# A helical minibinder on the acidic face of lmo1535

The surface this binder covers on lmo1535, a probable transcriptional regulatory protein, consists of a helix, a short loop and a strand. Glutamates and aspartates surround a small hydrophobic patch. Facing it is an arginine-rich minibinder of 77 residues in three helices.

Target: MSGHSKWNNIQGRKNAQDSKRSKVFQKLAREIFVAAKKGPDPSLNPSLRLVMDKAKAVNMPNDNIKRAIDKASGNTSGENYDEVTYEGYAPGGIAVLVHALTDNKNRTSTNVRVAFNKNGGSLGETGSVSYMFDRKGYLVILREGLTVDEEEFMLEAIEAGADDVEVSEDVFEIFTDPATFSEVKEALQEAGYTFATAELSMFPTVYNEIAENNQTQFDKMLEALEDDDDVQEVYTNAEIN

Starting design: RSRMPRRFRRLLRRFLRFLSSSGSGSSGRVRRRMRERIRRLMDDYDPDDPSDRRQFRRLTRFLFRFFSRRRRRRRRR

This is the structural model for those sequences.
Amino acid sequence: MSGHSKWNNIQGRKNAQDSKRSKVFQKLAREIFVAAKKGPDPSLNPSLRLVMDKAKAVNMPNDNIKRAIDKASGNTSGENYDEVTYEGYAPGGIAVLVHALTDNKNRTSTNVRVAFNKNGGSLGETGSVSYMFDRKGYLVILREGLTVDEEEFMLEAIEAGADDVEVSEDVFEIFTDPATFSEVKEALQEAGYTFATAELSMFPTVYNEIAENNQTQFDKMLEALEDDDDVQEVYTNAEIN
Amino acid sequence: RSRMPRRFRRLLRRFLRFLSSSGSGSSGRVRRRMRERIRRLMDDYDPDDPSDRRQFRRLTRFLFRFFSRRRRRRRRR
């Protein structure tokens, strides 16, 4: 690891996507809609609470969040999204996992396959790369303005129930079991910390380096996948240099 | 009677000594609770219990990273 956090690598890619703020909010609205189908009250609906926290971390307006919840509760006319995962490889054998919410699996499958094939990759079958990823709770705290000693923070996070803590120059990254994520998040909030990221995510067990001559195709593939309206998240085991 | 690997048991004892020293930390409560949890695990570890195996793995990863960072800091002086 080059001394940069996983968060910095993710933010570099998402900053390009953040220049398209309306698309980020549209994707979050779809996630909120799907979660709110189970009930509109976040105190009784943990999935909705998680996705609302994710939306608040990126400053999605409260009115947009409310409209997505209300849409799930009051209007059932036809919107029914399926959760679909696509798995494959980018150039250089880099594993890619694509999470989608779609009302038309044929459209999404076609578009995702084109994104892979046009950019030197290939889709595989279900299970071909998913075993390379672990689902984890992920919390990020910016160190700017904090005076807590690194080791004392590490002790505090582990005592709160975190599985692991990674310390970088600019952030603390906290990893949890999905089942204890809310408990750890609440304990750290009670201790006075605020989060730049608070979500369940997928992390590779082993990172692979991208050869320089594959970098442009890899970047174009990720851009095409992340620009697709049905794609919610793209995960890779690429190590960014 | 402990079924915990001897290497890990030594690592936990090393960490208990660290938690008991007057370190840079301000939180005696966090250190005390951590010592209690570690002692409970050392006394009652059951390798057939999935919860105990999860705690063992979690602490092993944390302690390896924790002590590795301390070694790097001393070498940078």

Every structure and effect on binding here is a computed estimate, and none has been measured. Each trial is compared with the working design, the best so far.

## The acidic side chains

Trial 1. How would you rate the binder mutations Phe18 to Ile, Arg65 to Glu and Arg73 to Ile for affinity: positive, negative or null?

Result: Strongly negative, the prediction says. In the starting design, Arg65 and Arg73 form salt bridges with target Asp164 and Glu151, respectively, while Phe18 grazes the target helix. The variant cannot be placed reliably. A glutamate facing an aspartate suggests repulsion, though the mutations are not tested separately.

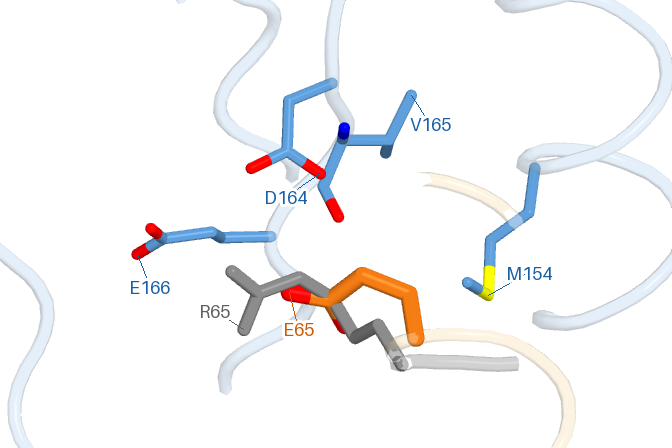
Arg65 to Glu, overlaid on the earlier pose, with the old side chain gray, the new one orange, and target Met154, Asp164, Val165 and Glu166 blue. Dashes in these pictures mark polar contacts in a single prediction; the text follows the consensus of the predictions, so the two can differ.

Trial 2. If we introduce Ser26 to Gly, Arg31 to Gln and Arg70 to His, should we expect the binder to improve?

Result: No, expect a steep decline. Ser26, in a loop, only brushes target Glu152, but Arg31 pairs with that acid and Arg70 with target Glu151. No dependable pose emerges, plausibly because glutamine and a mostly neutral histidine cannot replace those charges.

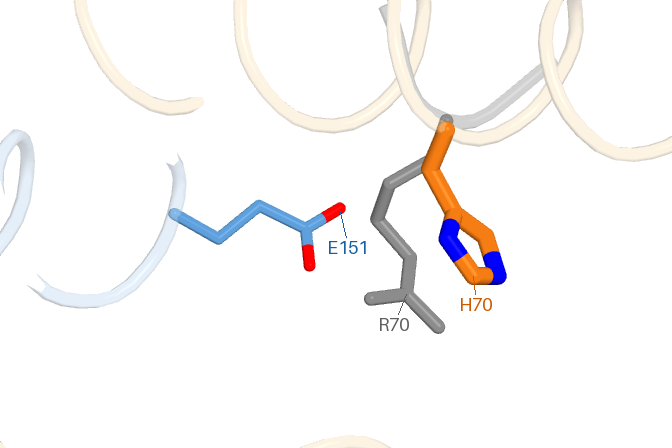
Arg70 to His beside target Glu151.

Trial 3. Would Arg65 to Trp alone be a gain or a loss for binding?

Result: A predicted loss. Tryptophan cannot form the salt bridge from binder helix 3 to target Asp164, and the binder's placement becomes uncertain. Bulk seems a poor substitute for charge beside this acidic strand.

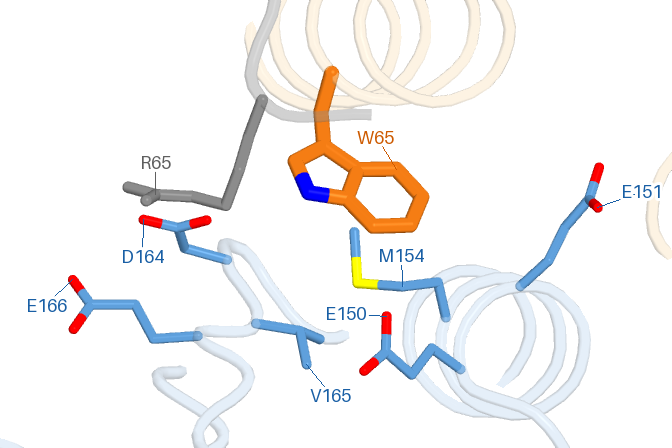
Arg65 to Trp with target Glu150, Glu151, Met154 and Asp164 through Glu166.

## The hydrophobic patch and its border

Trial 4. Will the target be bound less tightly after Phe62 to Leu?

Result: Yes, less tightly, as modelled. Phe62, on helix 3, rests against target Met154, Leu155 and Ile158. The smaller leucine may cover this patch less well in the present design, but there is no trustworthy pose to confirm that.

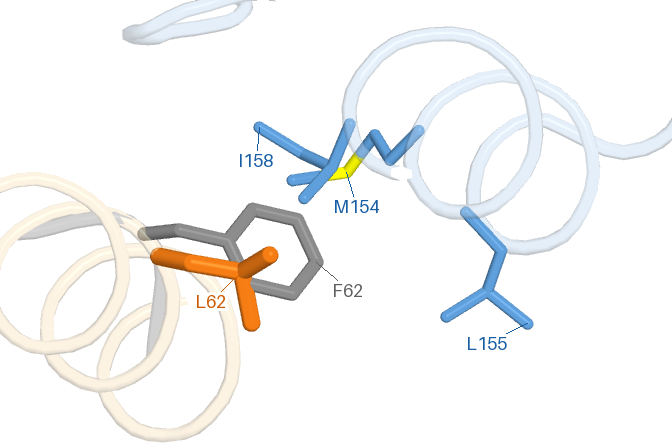
Phe62 to Leu, overlaid on the earlier pose, with target Met154, Leu155 and Ile158.

Trial 5. Would ordering a variant with Arg37 to Tyr, Phe62 to Tyr and Arg69 to Gln give us a better binder?

Result: No, a much worse one is predicted, with no clear placement. Before mutation, Arg37 holds target Glu159 by both side chain and backbone, and Arg69 forms a salt bridge with target Glu150. Removing these charges could hurt, as could bringing a hydroxyl onto the patch under Phe62. The starting design remains the working design.

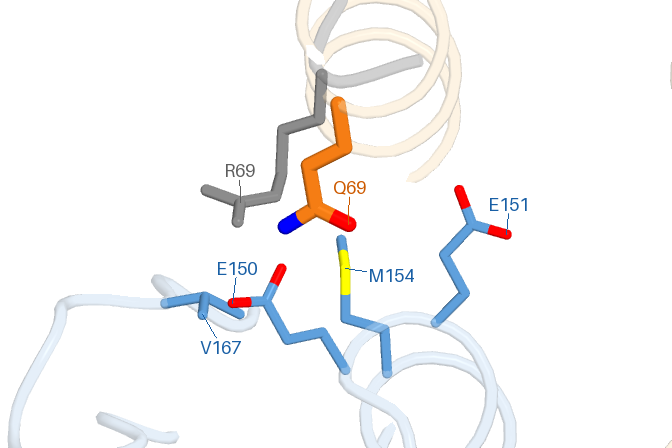
Arg69 to Gln, overlaid on the earlier pose, with target Glu150, Glu151, Met154 and Val167.

Trial 6. Is Met34 to Leu positive, negative or null for affinity?

Result: Positive, by prediction. Met34, on helix 2, touches target Ile158 and Glu159. Leucine keeps both and adds Leu155. Binder Phe18 and Arg31 also settle against Leu155, and binder Ser27 gains a hydrogen bond to target Glu152. The branched side chain may let the surrounding helices seat more snugly. Leu34 enters the working design.

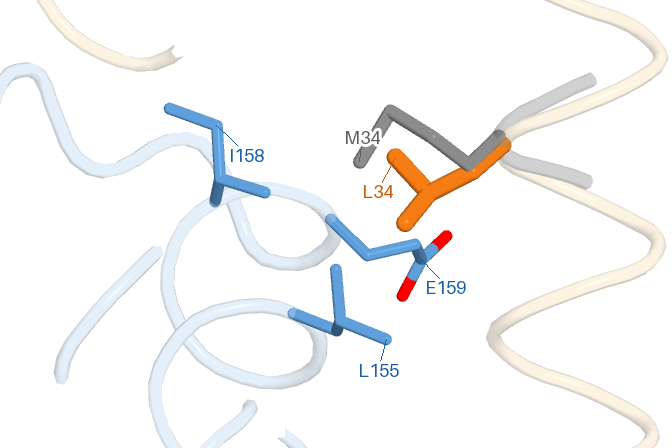
Met34 to Leu with target Leu155, Ile158 and Glu159.

Trial 7. Should we expect improvement from Phe18 to Tyr, Phe62 to Leu and Arg69 to Met together?

Result: Yes, improvement is expected. Tyr18, on helix 1, stays against target Leu155 and adds a hydrogen bond to Glu151, something a phenylalanine ring cannot offer. Leu62 keeps target Ile158 but exchanges Met154 for Asp163, Asp164 and Val165. Met69 gives up the salt bridge and lies along target Glu150, Glu151 and Met154. Binder Arg61 also gains a hydrogen bond to the backbone of target Asp163.

All three mutations are carried forward, and none can claim the credit alone. Leu62 by itself is unfavorable in trial 4, so either its new neighbors change its effect or the other mutations outweigh its cost.

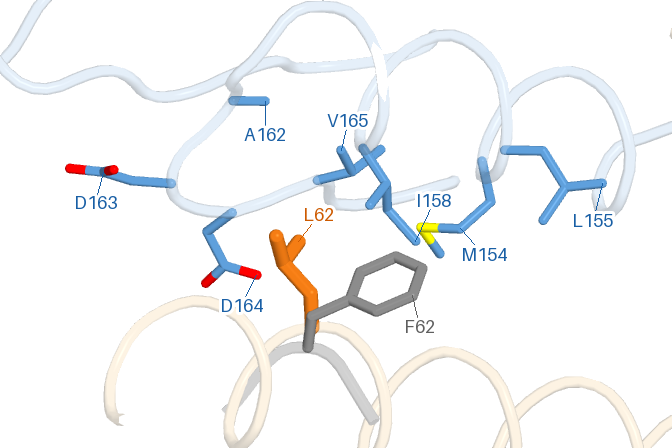
Phe62 to Leu with target Met154, Leu155, Ile158 and Ala162 through Val165.

## Binder helix 3 and its tail

Trial 8. Would Arg70 to His, now on its own, be a gain or a loss?

Result: A large computed loss. Histidine still touches target Glu151, but a hydrogen bond replaces the salt bridge. Keeping contact is apparently not enough, and the positive charge probably matters.

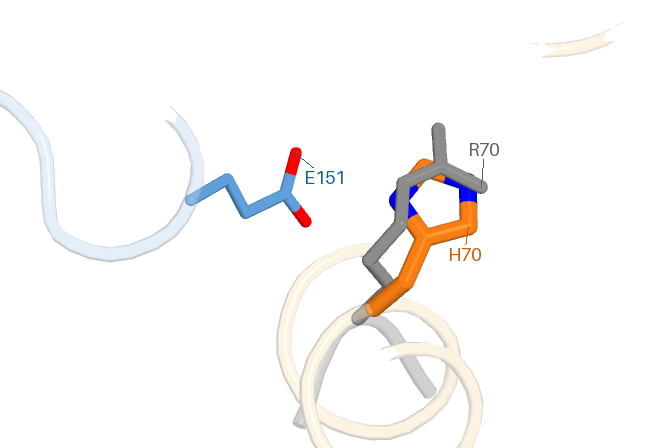
Arg70 to His with target Glu151.

Trial 9. Will the target be held less tightly after Arg77 to Gln?

Result: No, about equally tightly in the prediction. Neither residue makes lasting contact from the binder's tail. Binder Arg54 picks up salt bridges to target Asp163 and Asp177, yet these bring no evident benefit. The working design keeps Arg77.

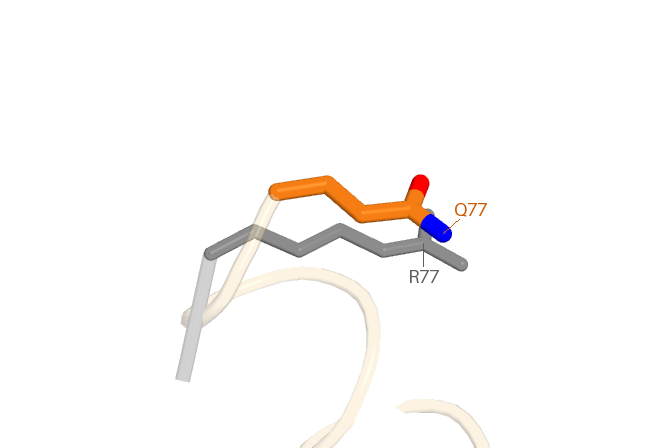
Arg77 to Gln, with no target residue near enough to draw.

Trial 10. Would ordering Phe66 to Ile give us a better binder than we have now?

Result: No, expect a far worse one. Phe66 spans target Glu151, Met154 and Leu155, whereas isoleucine misses Leu155. The binder shifts, and despite new contacts elsewhere, its Phe15 and Tyr18 lose their hold on the target. The broad ring may set the orientation that lets helix 1 reach the surface.

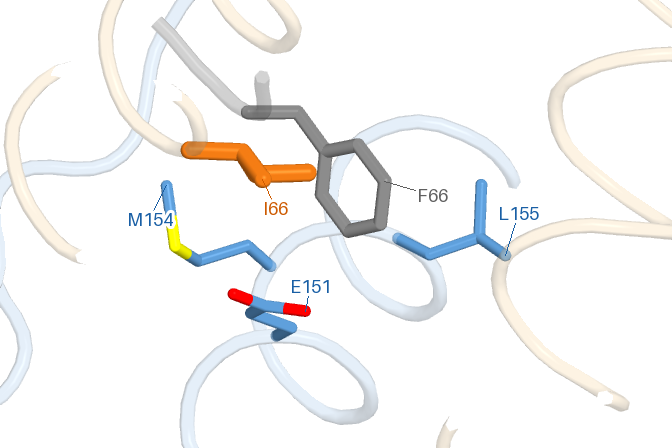
Phe66 to Ile with target Glu151, Met154 and Leu155.

## The target's loop and strand

Trial 11. How do Arg58 to Asp, Leu63 to Tyr and Arg65 to Tyr rate for affinity: positive, negative or null?

Result: Strongly negative, as computed. In the working design, Arg58 hydrogen bonds to the backbone of target Ile158 and Ala162, Leu63 skims Ile158, and Arg65 pairs with target Asp164. The variant has no convincing pose. An aspartate side chain cannot donate those hydrogen bonds and may repel target Asp163, though its share of the decline is unknown.

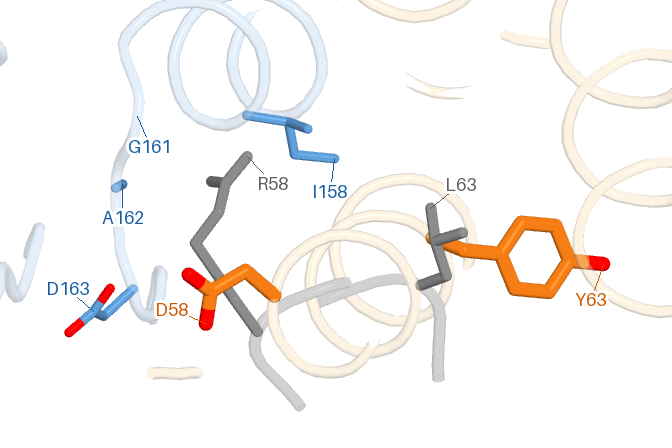
Arg58 to Asp and Leu63 to Tyr, overlaid on the earlier pose, with target Ile158, Gly161, Ala162 and Asp163.

Trial 12. If we introduce only Arg65 to Tyr, should the binder improve?

Result: No, expect a sharp decline, again without a reliable pose. This mutation is damaging even without its previous companions. Glutamate, tryptophan and tyrosine all lack the positive charge that pairs with target Asp164, which is the simplest explanation for how variants at this position fare.

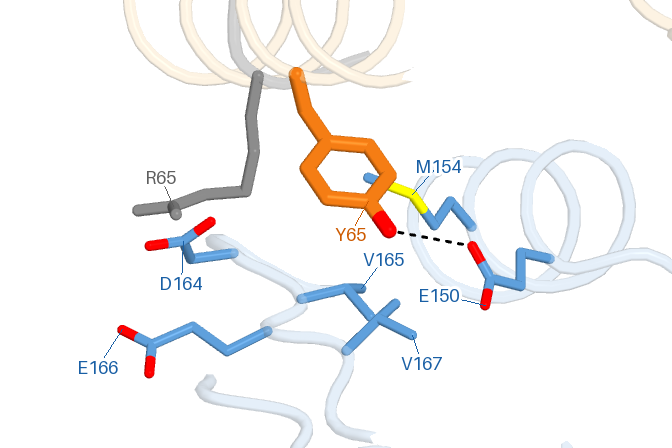
Arg65 to Tyr with target Glu150, Met154 and Asp164 through Val167.

## Along binder helices 2 and 3

Trial 13. Is Thr60 to Ser a gain or a loss for binding?

Result: Neither, according to the prediction. This helix 3 position has no persistent target contact before or after, so the missing methyl group seems unimportant. Thr60 stays.

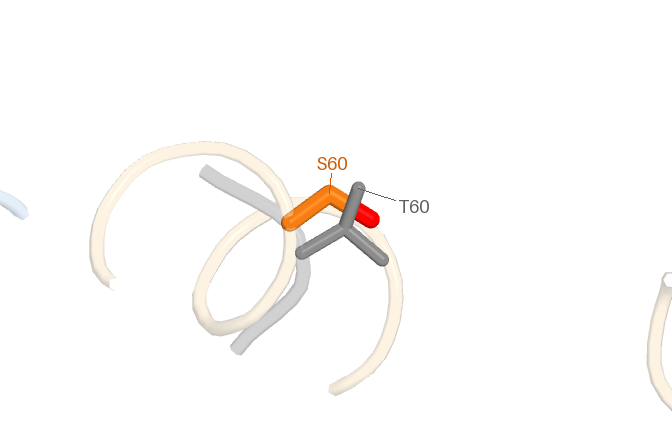
Thr60 to Ser, with no target residue within drawing range.

Trial 14. Will binding be looser after Arg75 to Ala?

Result: No, it is modelled as about equally tight. Neither side chain engages the target steadily, and a new contact between binder Arg65 and target Glu166 makes no clear difference. An arginine's value evidently depends on where it points. The mutation is not kept.

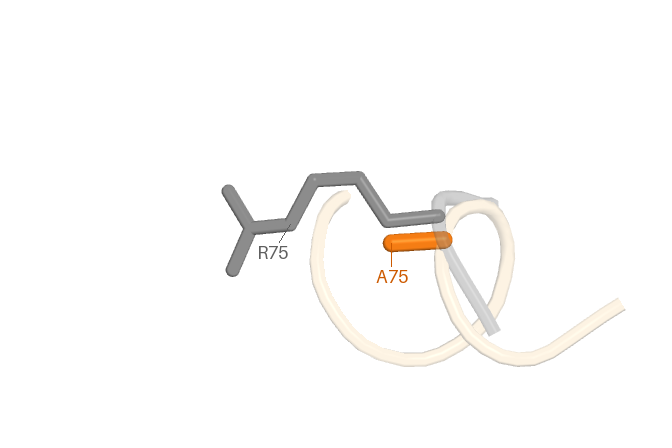
Arg75 to Ala, with no target residue close enough to show.

Trial 15. Would we get a better binder by ordering Val30 to Leu, Leu34 to Lys and Phe66 to Tyr?

Result: No, a much worse binder is expected. All three original residues lie against target Leu155. The variant adopts a different pose, in which none of their replacements keeps in contact with the target. Burying lysine's charge in the hydrophobic patch would be costly, but the larger residues at 30 and 66 may also contribute.

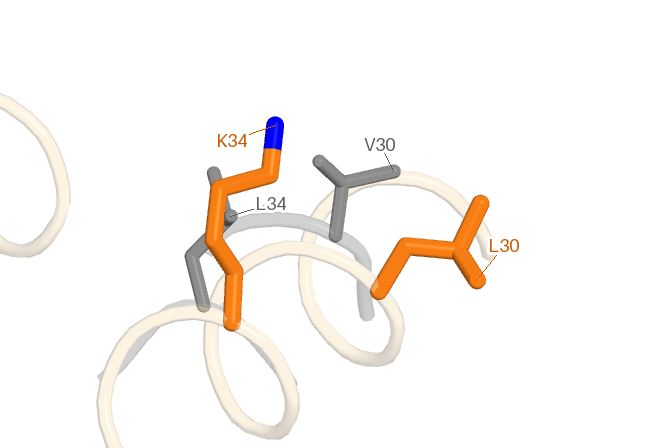
Val30 to Leu and Leu34 to Lys, with the old binder overlaid on the new pose and no target residue near enough to draw.

## The whole interface

The best design is that of trial 7, carrying Phe18 to Tyr, Met34 to Leu, Phe62 to Leu and Arg69 to Met. It is predicted to be far better than the start, and its interface is modelled with confidence.

Final design: RSRMPRRFRRLLRRFLRYLSSSGSGSSGRVRRRLRERIRRLMDDYDPDDPSDRRQFRRLTRLLFRFFSMRRRRRRRR

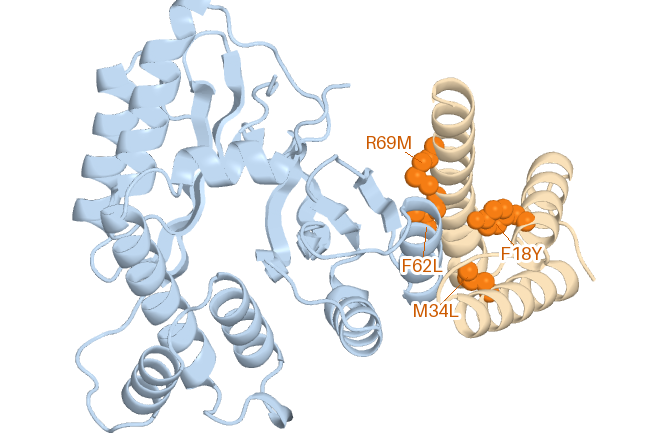
The final complex, with the target pale blue, the binder pale orange and side chains that differ from the start as orange spheres.

The predictions favor nonpolar cover for target Met154, Leu155 and Ile158, supplied by binder Phe15, Leu19, Val30, Leu34 and Phe66. Single mutations support leucine at 34 and the phenylalanine ring at 66, while Tyr18, Leu62 and Met69 are supported only as a set.

Around that patch, they favor arginines that reach particular acids, most clearly binder Arg65 to target Asp164 and binder Arg70 to target Glu151. Arginines at 31, 33, 37 and 73 add salt bridges, and those at 58 and 61 hold the target backbone, though none is tested alone. Positions 60, 75 and 77 tolerate the mutations tried. The changes to avoid are removing the positive charge at 65 or 70, shrinking the side chain at 66 and, less certainly, placing a charge on the hydrophobic patch or an acid opposite the target's own.